Mutating a nanobody against a Pedobacter response regulatory protein

The target is a response regulatory domain-containing protein from Pedobacter antarcticus.

Target sequence: MKSTTTLNIVIVDDNLIYQRIISYSLKQNSYNILFQAENGQDCLDQLRQSVVLPHLIILDLDMPVMNGYDTAIHLKASWPAIKIIAYSSTEDPKAFQKIMANGADHFVSKGNDIQELIRKIAQLIIPEVNENIQNGWRKV

Starting nanobody, numbered sequentially rather than by an antibody scheme: QVQLQESGGGLVQAGGSLRLSCVASGRSVSSDIMVWFRQAPGKERKFVAAIEGSRTAYAESVKGRFTISRDNAKNTVHLQMNSLKPEDTAVYYCHSLSFAYDEAYWGKGTQVTVSS

Every structure and binding effect described here is computed, not measured.

Problem. Following the CDR3 mutations Leu97 to Ile and Phe99 to Trp, how does the binder compare with its parent, the starting design?

Solution. It is predicted to bind better. Ile97 keeps leucine's contact with target Tyr24 and adds Ile21. Trp99 covers target Arg20, Ser23 and Tyr24 as phenylalanine does, but also reaches Lys27 and donates a hydrogen bond to the Arg20 backbone, which phenylalanine cannot do. Binder Asp102 gains a hydrogen bond to target Tyr24. Fuller coverage of this helix probably helps, though neither mutation can be credited alone. This variant becomes the parent.

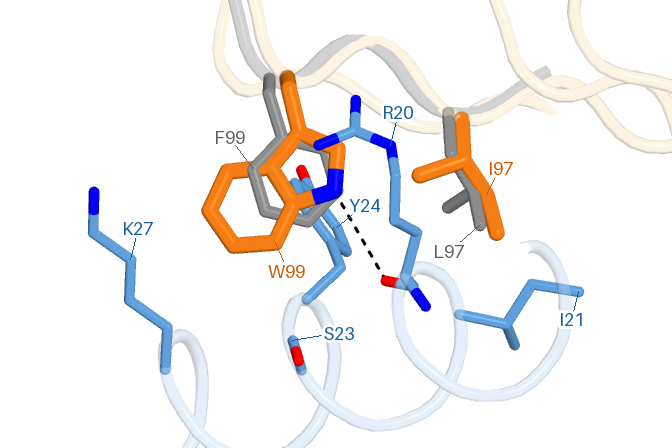
Leu97 to Ile and Phe99 to Trp, with old side chains gray, new ones orange, and target Arg20, Ile21, Ser23, Tyr24 and Lys27 blue. These views use one predicted model apiece and draw its polar contacts as dashes; the discussion ignores those that don't recur across predictions.

Problem. Would Arg55 to Glu in CDR2, with Ile97 to Thr, leave the nanobody binding any differently?

Solution. Yes, far more weakly in the prediction. In the parent, Arg55 rests against target Leu16, and Ile97 against target Ile21 and Tyr24. The variant cannot be placed reliably, so lost packing from smaller side chains is only an inference. The parent stays.

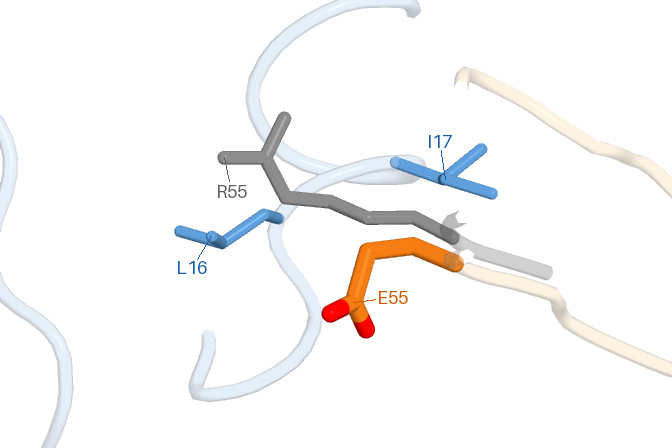
Arg55 to Glu, beside target Leu16 and Ile17.

Problem. True or false: Tyr58 to Ser in CDR2, with Ala104 to Asp in CDR3, makes a weaker binder.

Solution. False, it is predicted to become stronger. Binder residue 58 only grazes target Tyr18 either way. Ala104 hardly reaches target Tyr24, whereas Asp104 lies against it and forms a hydrogen bond, while binder Asp102 loses its own bond to that tyrosine. The closer contact may explain the gain, but it is not tested separately. Both mutations pass into the parent.

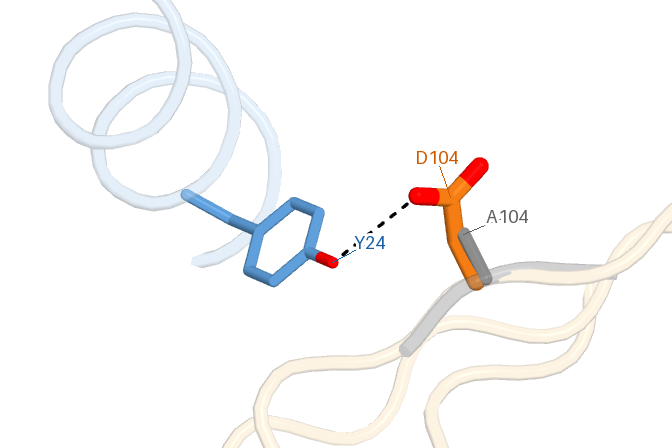
Ala104 to Asp, beside target Tyr24.

Problem. What does Ile33 to Leu in CDR1, with Glu52 to Arg in CDR2, do to affinity?

Solution. It sharply reduces predicted affinity. The parent's Ile33 sits against target Arg20 and Ile21, and its Glu52 forms a salt bridge with that same arginine. No dependable complex emerges for the variant. Bringing two positive charges together is a likely cause, and leucine's different branching may contribute. Neither mutation is kept.

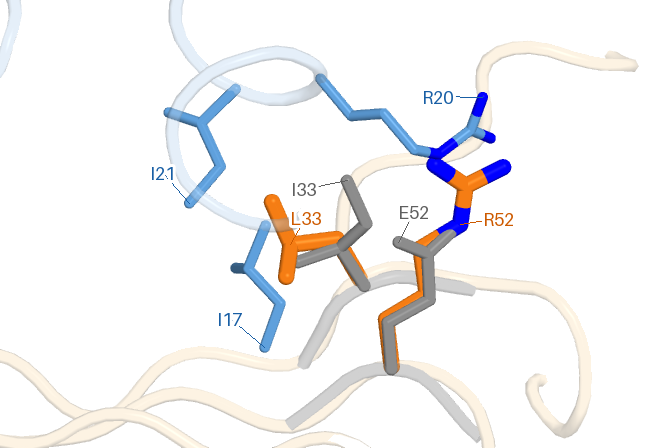
Ile33 to Leu and Glu52 to Arg, overlaid on the parent's pose near target Ile17, Arg20 and Ile21.

Problem. Rank the CDR3 variant with Ser98 to Gly and Asp102 to Trp against the parent: which binds more strongly?

Solution. The parent, by a wide computed margin, so it stays. Its Ser98 just brushes target Tyr24, and its Asp102 hydrogen bonds to target Gln28. The variant's placement is uncertain, but glycine may loosen the loop, and tryptophan may be too bulky for this polar site.

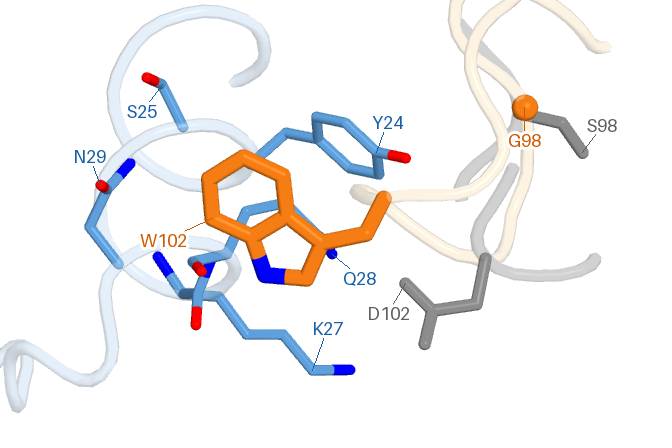
Ser98 to Gly and Asp102 to Trp, overlaid on the parent's pose near target Tyr24, Lys27 and Gln28.

Problem. If we introduce Ile33 to Gln and Arg55 to Leu, does binding go down?

Solution. Yes, predicted binding drops steeply, and no trustworthy arrangement is found. Glutamine would put a polar amide where Ile33 meets target Arg20 and Ile21. Leucine seems chemically suited to target Leu16 and Ile17, but may lack the reach that lets Arg55 lie across them. The parent is unchanged.

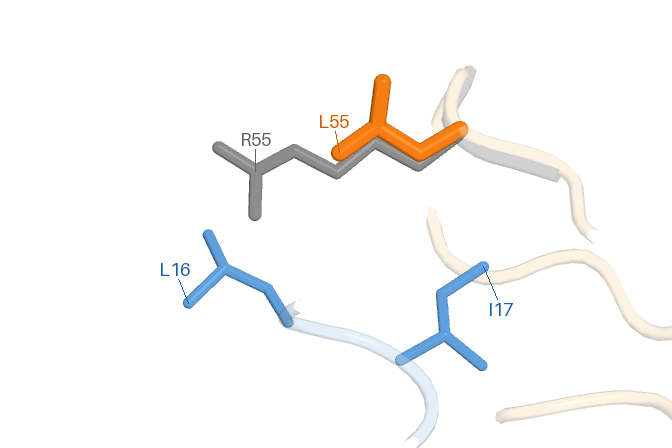
Arg55 to Leu, overlaid on the parent's pose near target Leu16 and Ile17.

Problem. Following Glu52 to Asp and Trp99 to Phe, how does the binder compare with the parent?

Solution. It is predicted to bind comparably. Asp52 preserves the packing against target Ile17 and Arg20, along with the salt bridge. Phe99 still covers target Arg20, Ser23 and Tyr24, but gives up Lys27 and the backbone hydrogen bond. Unless the mutations offset each other, either acid serves and tryptophan's extra contacts are dispensable. The parent keeps Glu52 and Trp99.

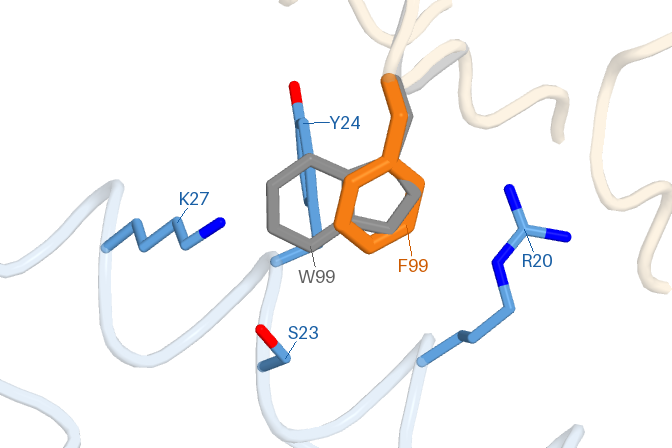
Trp99 to Phe, beside target Arg20, Ser23, Tyr24 and Lys27.

Problem. Would Ser58 to Val and Asp102 to Gln make the nanobody bind any differently?

Solution. No, modelled binding is essentially the same. Val58 has no lasting target contact, but serine's touch on target Tyr18 is already faint. Gln102 hydrogen bonds to target Gln28 as aspartate does, suggesting that a polar group suffices without a charge. The parent stays.

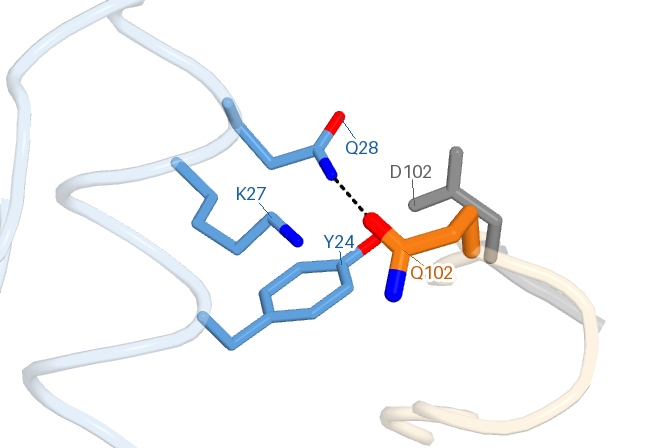
Asp102 to Gln, beside target Tyr24, Lys27 and Gln28.

Problem. True or false: Glu52 to Gln with Arg55 to Lys weakens binding.

Solution. True, predicted binding becomes far weaker. Gln52 still lies against target Ile17 and Arg20, but a hydrogen bond replaces the salt bridge. Lys55 keeps target Ile17 and loses Leu16, while binder Ala57 gains contact with Ile17. These mutations look conservative, yet they remove a charge pair and some hydrophobic packing, and either loss could matter. Both are discarded.

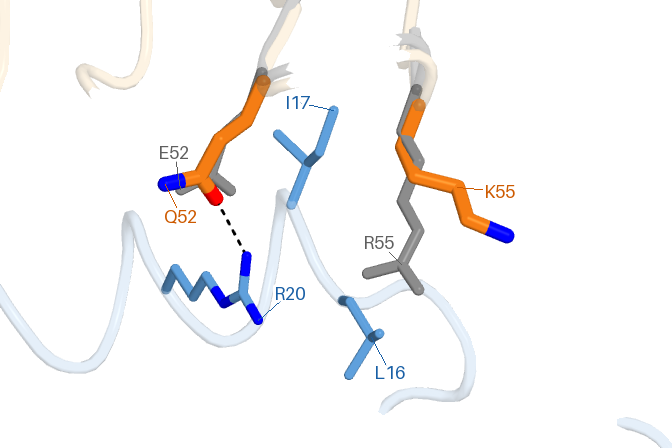
Glu52 to Gln and Arg55 to Lys, beside target Leu16, Ile17 and Arg20.

Problem. What do the CDR1 mutations Ile33 to Ala and Val35 to Asn do to affinity?

Solution. They greatly reduce computed affinity, leaving no reliable structure to inspect. Alanine removes most of the side chain that meets target Arg20 and Ile21. Asparagine adds polarity where Val35 skims target Ile21. Both plausibly leave this hydrophobic spot poorly covered, and the parent stands.

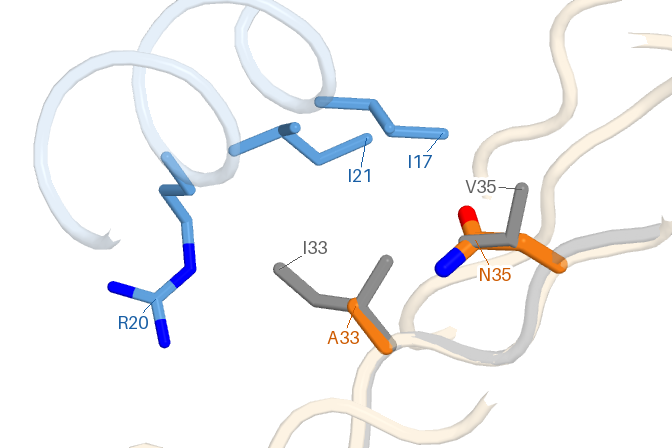
Ile33 to Ala and Val35 to Asn, overlaid on the parent's pose near target Ile17, Arg20 and Ile21.

Problem. Rank Val35 to Tyr plus Ile97 to Phe against the parent: which binds more strongly?

Solution. The parent is predicted to be much stronger and is retained. Its Val35 lightly touches target Ile21, and its Ile97 fits against target Ile21 and Tyr24. The variant finds no convincing fit, perhaps because two aromatic rings overcrowd a space suited to smaller side chains.

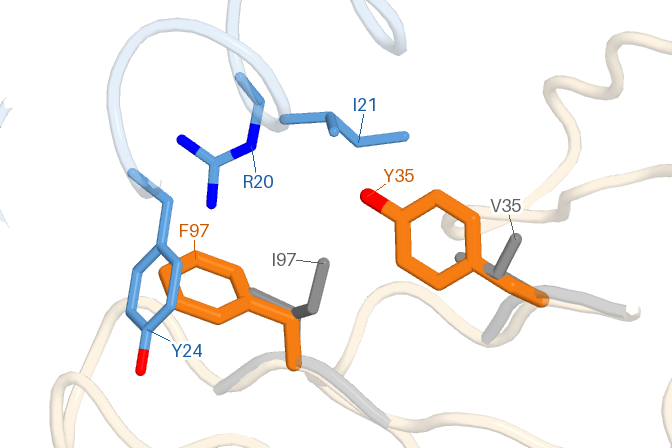
Val35 to Tyr and Ile97 to Phe, overlaid on the parent's pose near target Arg20, Ile21 and Tyr24.

Problem. If we introduce Glu52 to Asp and Ile97 to Lys, does binding fall?

Solution. Yes, predicted binding falls a long way, and the variant's contacts are uncertain. Asp52 keeps the salt bridge to target Arg20 in an earlier variant, so suspicion falls on Lys97. It would place a charge where isoleucine offers target Ile21 and Tyr24 a nonpolar surface. Neither mutation is carried forward.

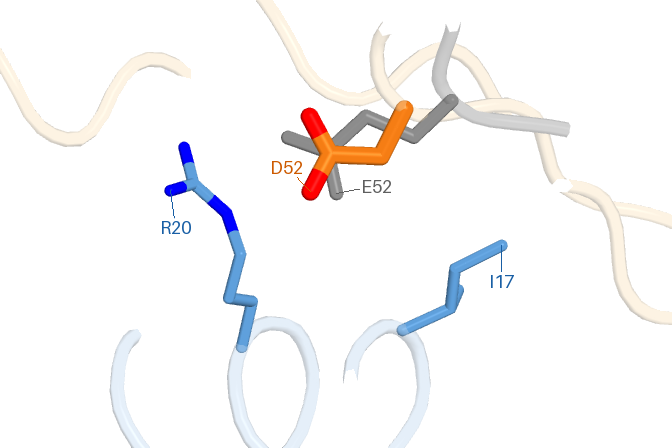
Glu52 to Asp, beside target Ile17 and Arg20.

Problem. Following Ala57 to Asp in CDR2 and Trp99 to Phe, how does the binder compare with the parent?

Solution. It is predicted to bind worse. Asp57 trades alanine's packing against target Tyr18 for a hydrogen bond to Asn15. Phe99 retains only target Arg20 and Tyr24, without the backbone bond. In the binder's framework, Phe37 and Phe47 lose packing against target Asp113 and Gly111 respectively, while Lys46 gains it against Gly111. Since Phe99 is tolerated earlier, the charge at 57 is the likelier cause. The parent stays.

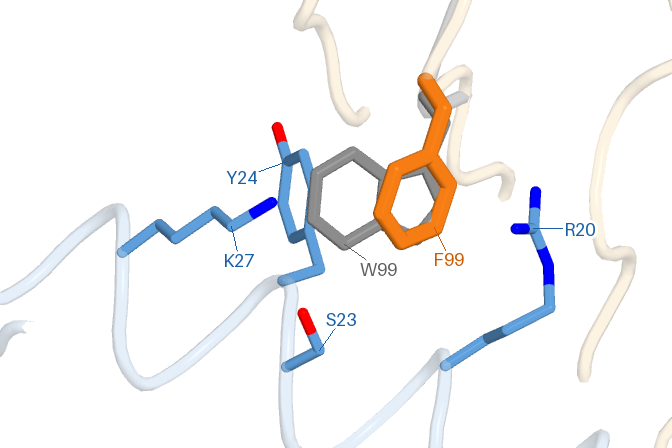
Trp99 to Phe, beside target Arg20, Ser23, Tyr24 and Lys27.

Problem. Would Ser58 to Arg and Ile97 to Pro change how the nanobody binds?

Solution. Yes, it is expected to bind far more weakly, with no well-defined complex. Proline removes a backbone hydrogen bond donor and may distort the base of CDR3, where Ile97 meets target Ile21 and Tyr24. Ser58 scarcely contacts the target, though harm from a large arginine there cannot be excluded. Both mutations are dropped.

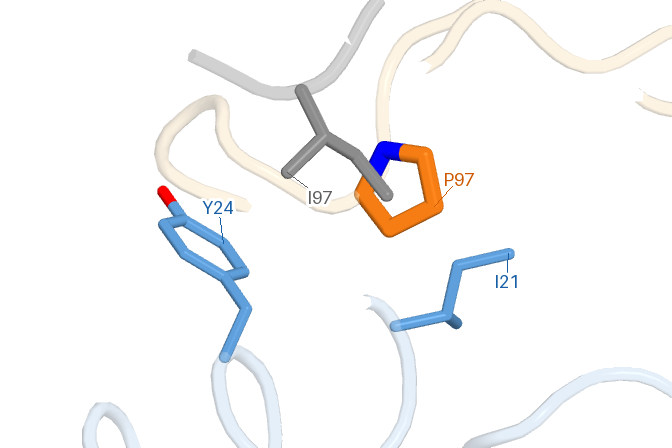
Ile97 to Pro, overlaid on the parent's pose near target Ile21 and Tyr24.

Problem. True or false: Ala57 to Val with Asp104 to Glu makes a weaker binder.

Solution. False, the prediction is for stronger binding. Val57 keeps alanine's contact with target Tyr18 and adds Ile17. Glu104 loses aspartate's hydrogen bond and only brushes target Tyr24, while binder Asp102 regains its bond to that residue. With one hydrogen bond exchanged for another, valine's extra hydrophobic packing is a plausible explanation, though it is not isolated. This variant becomes the parent.

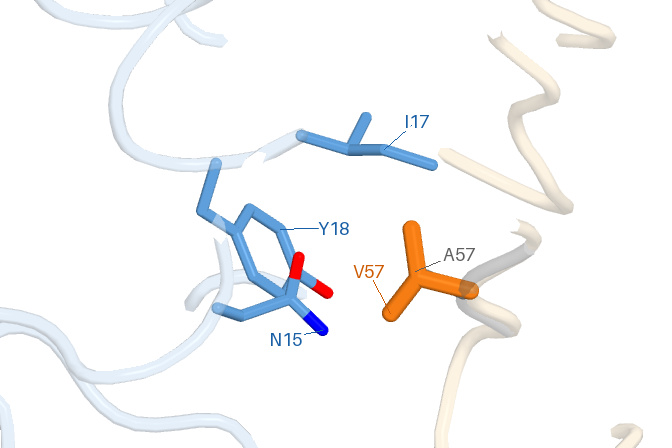
Ala57 to Val, beside target Asn15, Ile17 and Tyr18.

Problem. What does Ser58 to Gly, with Glu103 to Ala in CDR3, do to affinity?

Solution. It leaves predicted affinity about the same. Neither residue at 58 holds a target contact. Binder residue 103 hydrogen bonds to target Tyr24 through its backbone, which probably explains why alanine can substitute. Binder Val57 also picks up target Asn15, with no evident net benefit. The parent is kept.

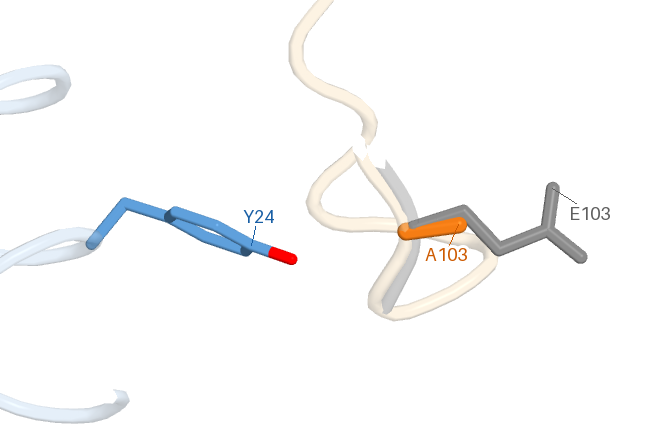
Glu103 to Ala, beside target Tyr24.

Problem. Rank Ile97 to Phe plus Glu103 to Trp against the parent: which binds more strongly?

Solution. The parent is far stronger in the prediction and stays. Phe97 still contacts target Ile21 and Tyr24, but residue 103 loses its backbone bond to that tyrosine, and binder Asp102 loses its bond there too. Binder Trp99 gives up both target Lys27 and the bond to the Arg20 backbone. Added bulk at either position may shift CDR3 on the helix.

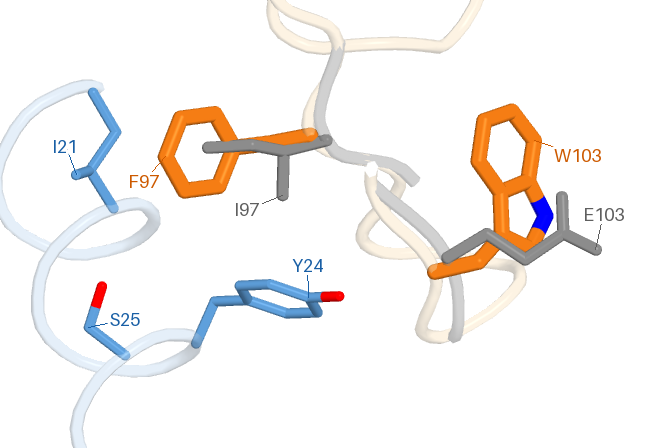
Ile97 to Phe and Glu103 to Trp, beside target Ile21, Tyr24 and Ser25.

The best design is predicted to bind far better than the start, from which it differs by Ala57 to Val, Tyr58 to Ser, Leu97 to Ile, Phe99 to Trp and Ala104 to Glu.

Final sequence: QVQLQESGGGLVQAGGSLRLSCVASGRSVSSDIMVWFRQAPGKERKFVAAIEGSRTVSAESVKGRFTISRDNAKNTVHLQMNSLKPEDTAVYYCHSISWAYDEEYWGKGTQVTVSS

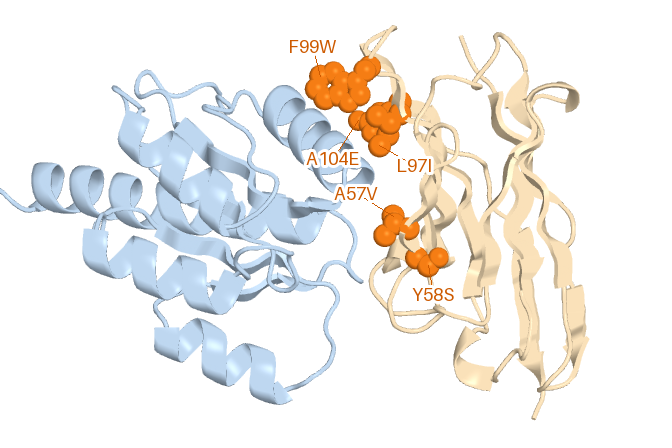
The final complex, with the target pale blue, the binder pale orange and side chains that differ from the start as orange spheres.

The predictions favor a binder that covers the target's helical face from Leu16 to Gln28 while its framework residues Arg45, Lys46 and Phe47 hydrogen bond to the target loop from Gly111 to Asp113. Compact hydrophobic side chains suit the helix: isoleucine at binder positions 33 and 97 around target Ile21, and valine at 57 against target Ile17 and Tyr18. They also favor an acid at 52 opposite target Arg20, arginine at 55 across target Leu16 and Ile17, an aromatic ring at 99, and a hydrogen bonding partner for target Gln28 at 102. Binder position 58 accepts several small residues, and 103 accepts alanine.

The same predictions argue against removing or reversing the charge at 52, putting an acid at 57, making 33 or 35 polar, placing polar residues or proline at 97, and adding large rings at 35, 97, 102 or 103. Because every variant carries two mutations, each preference for a single position remains an inference.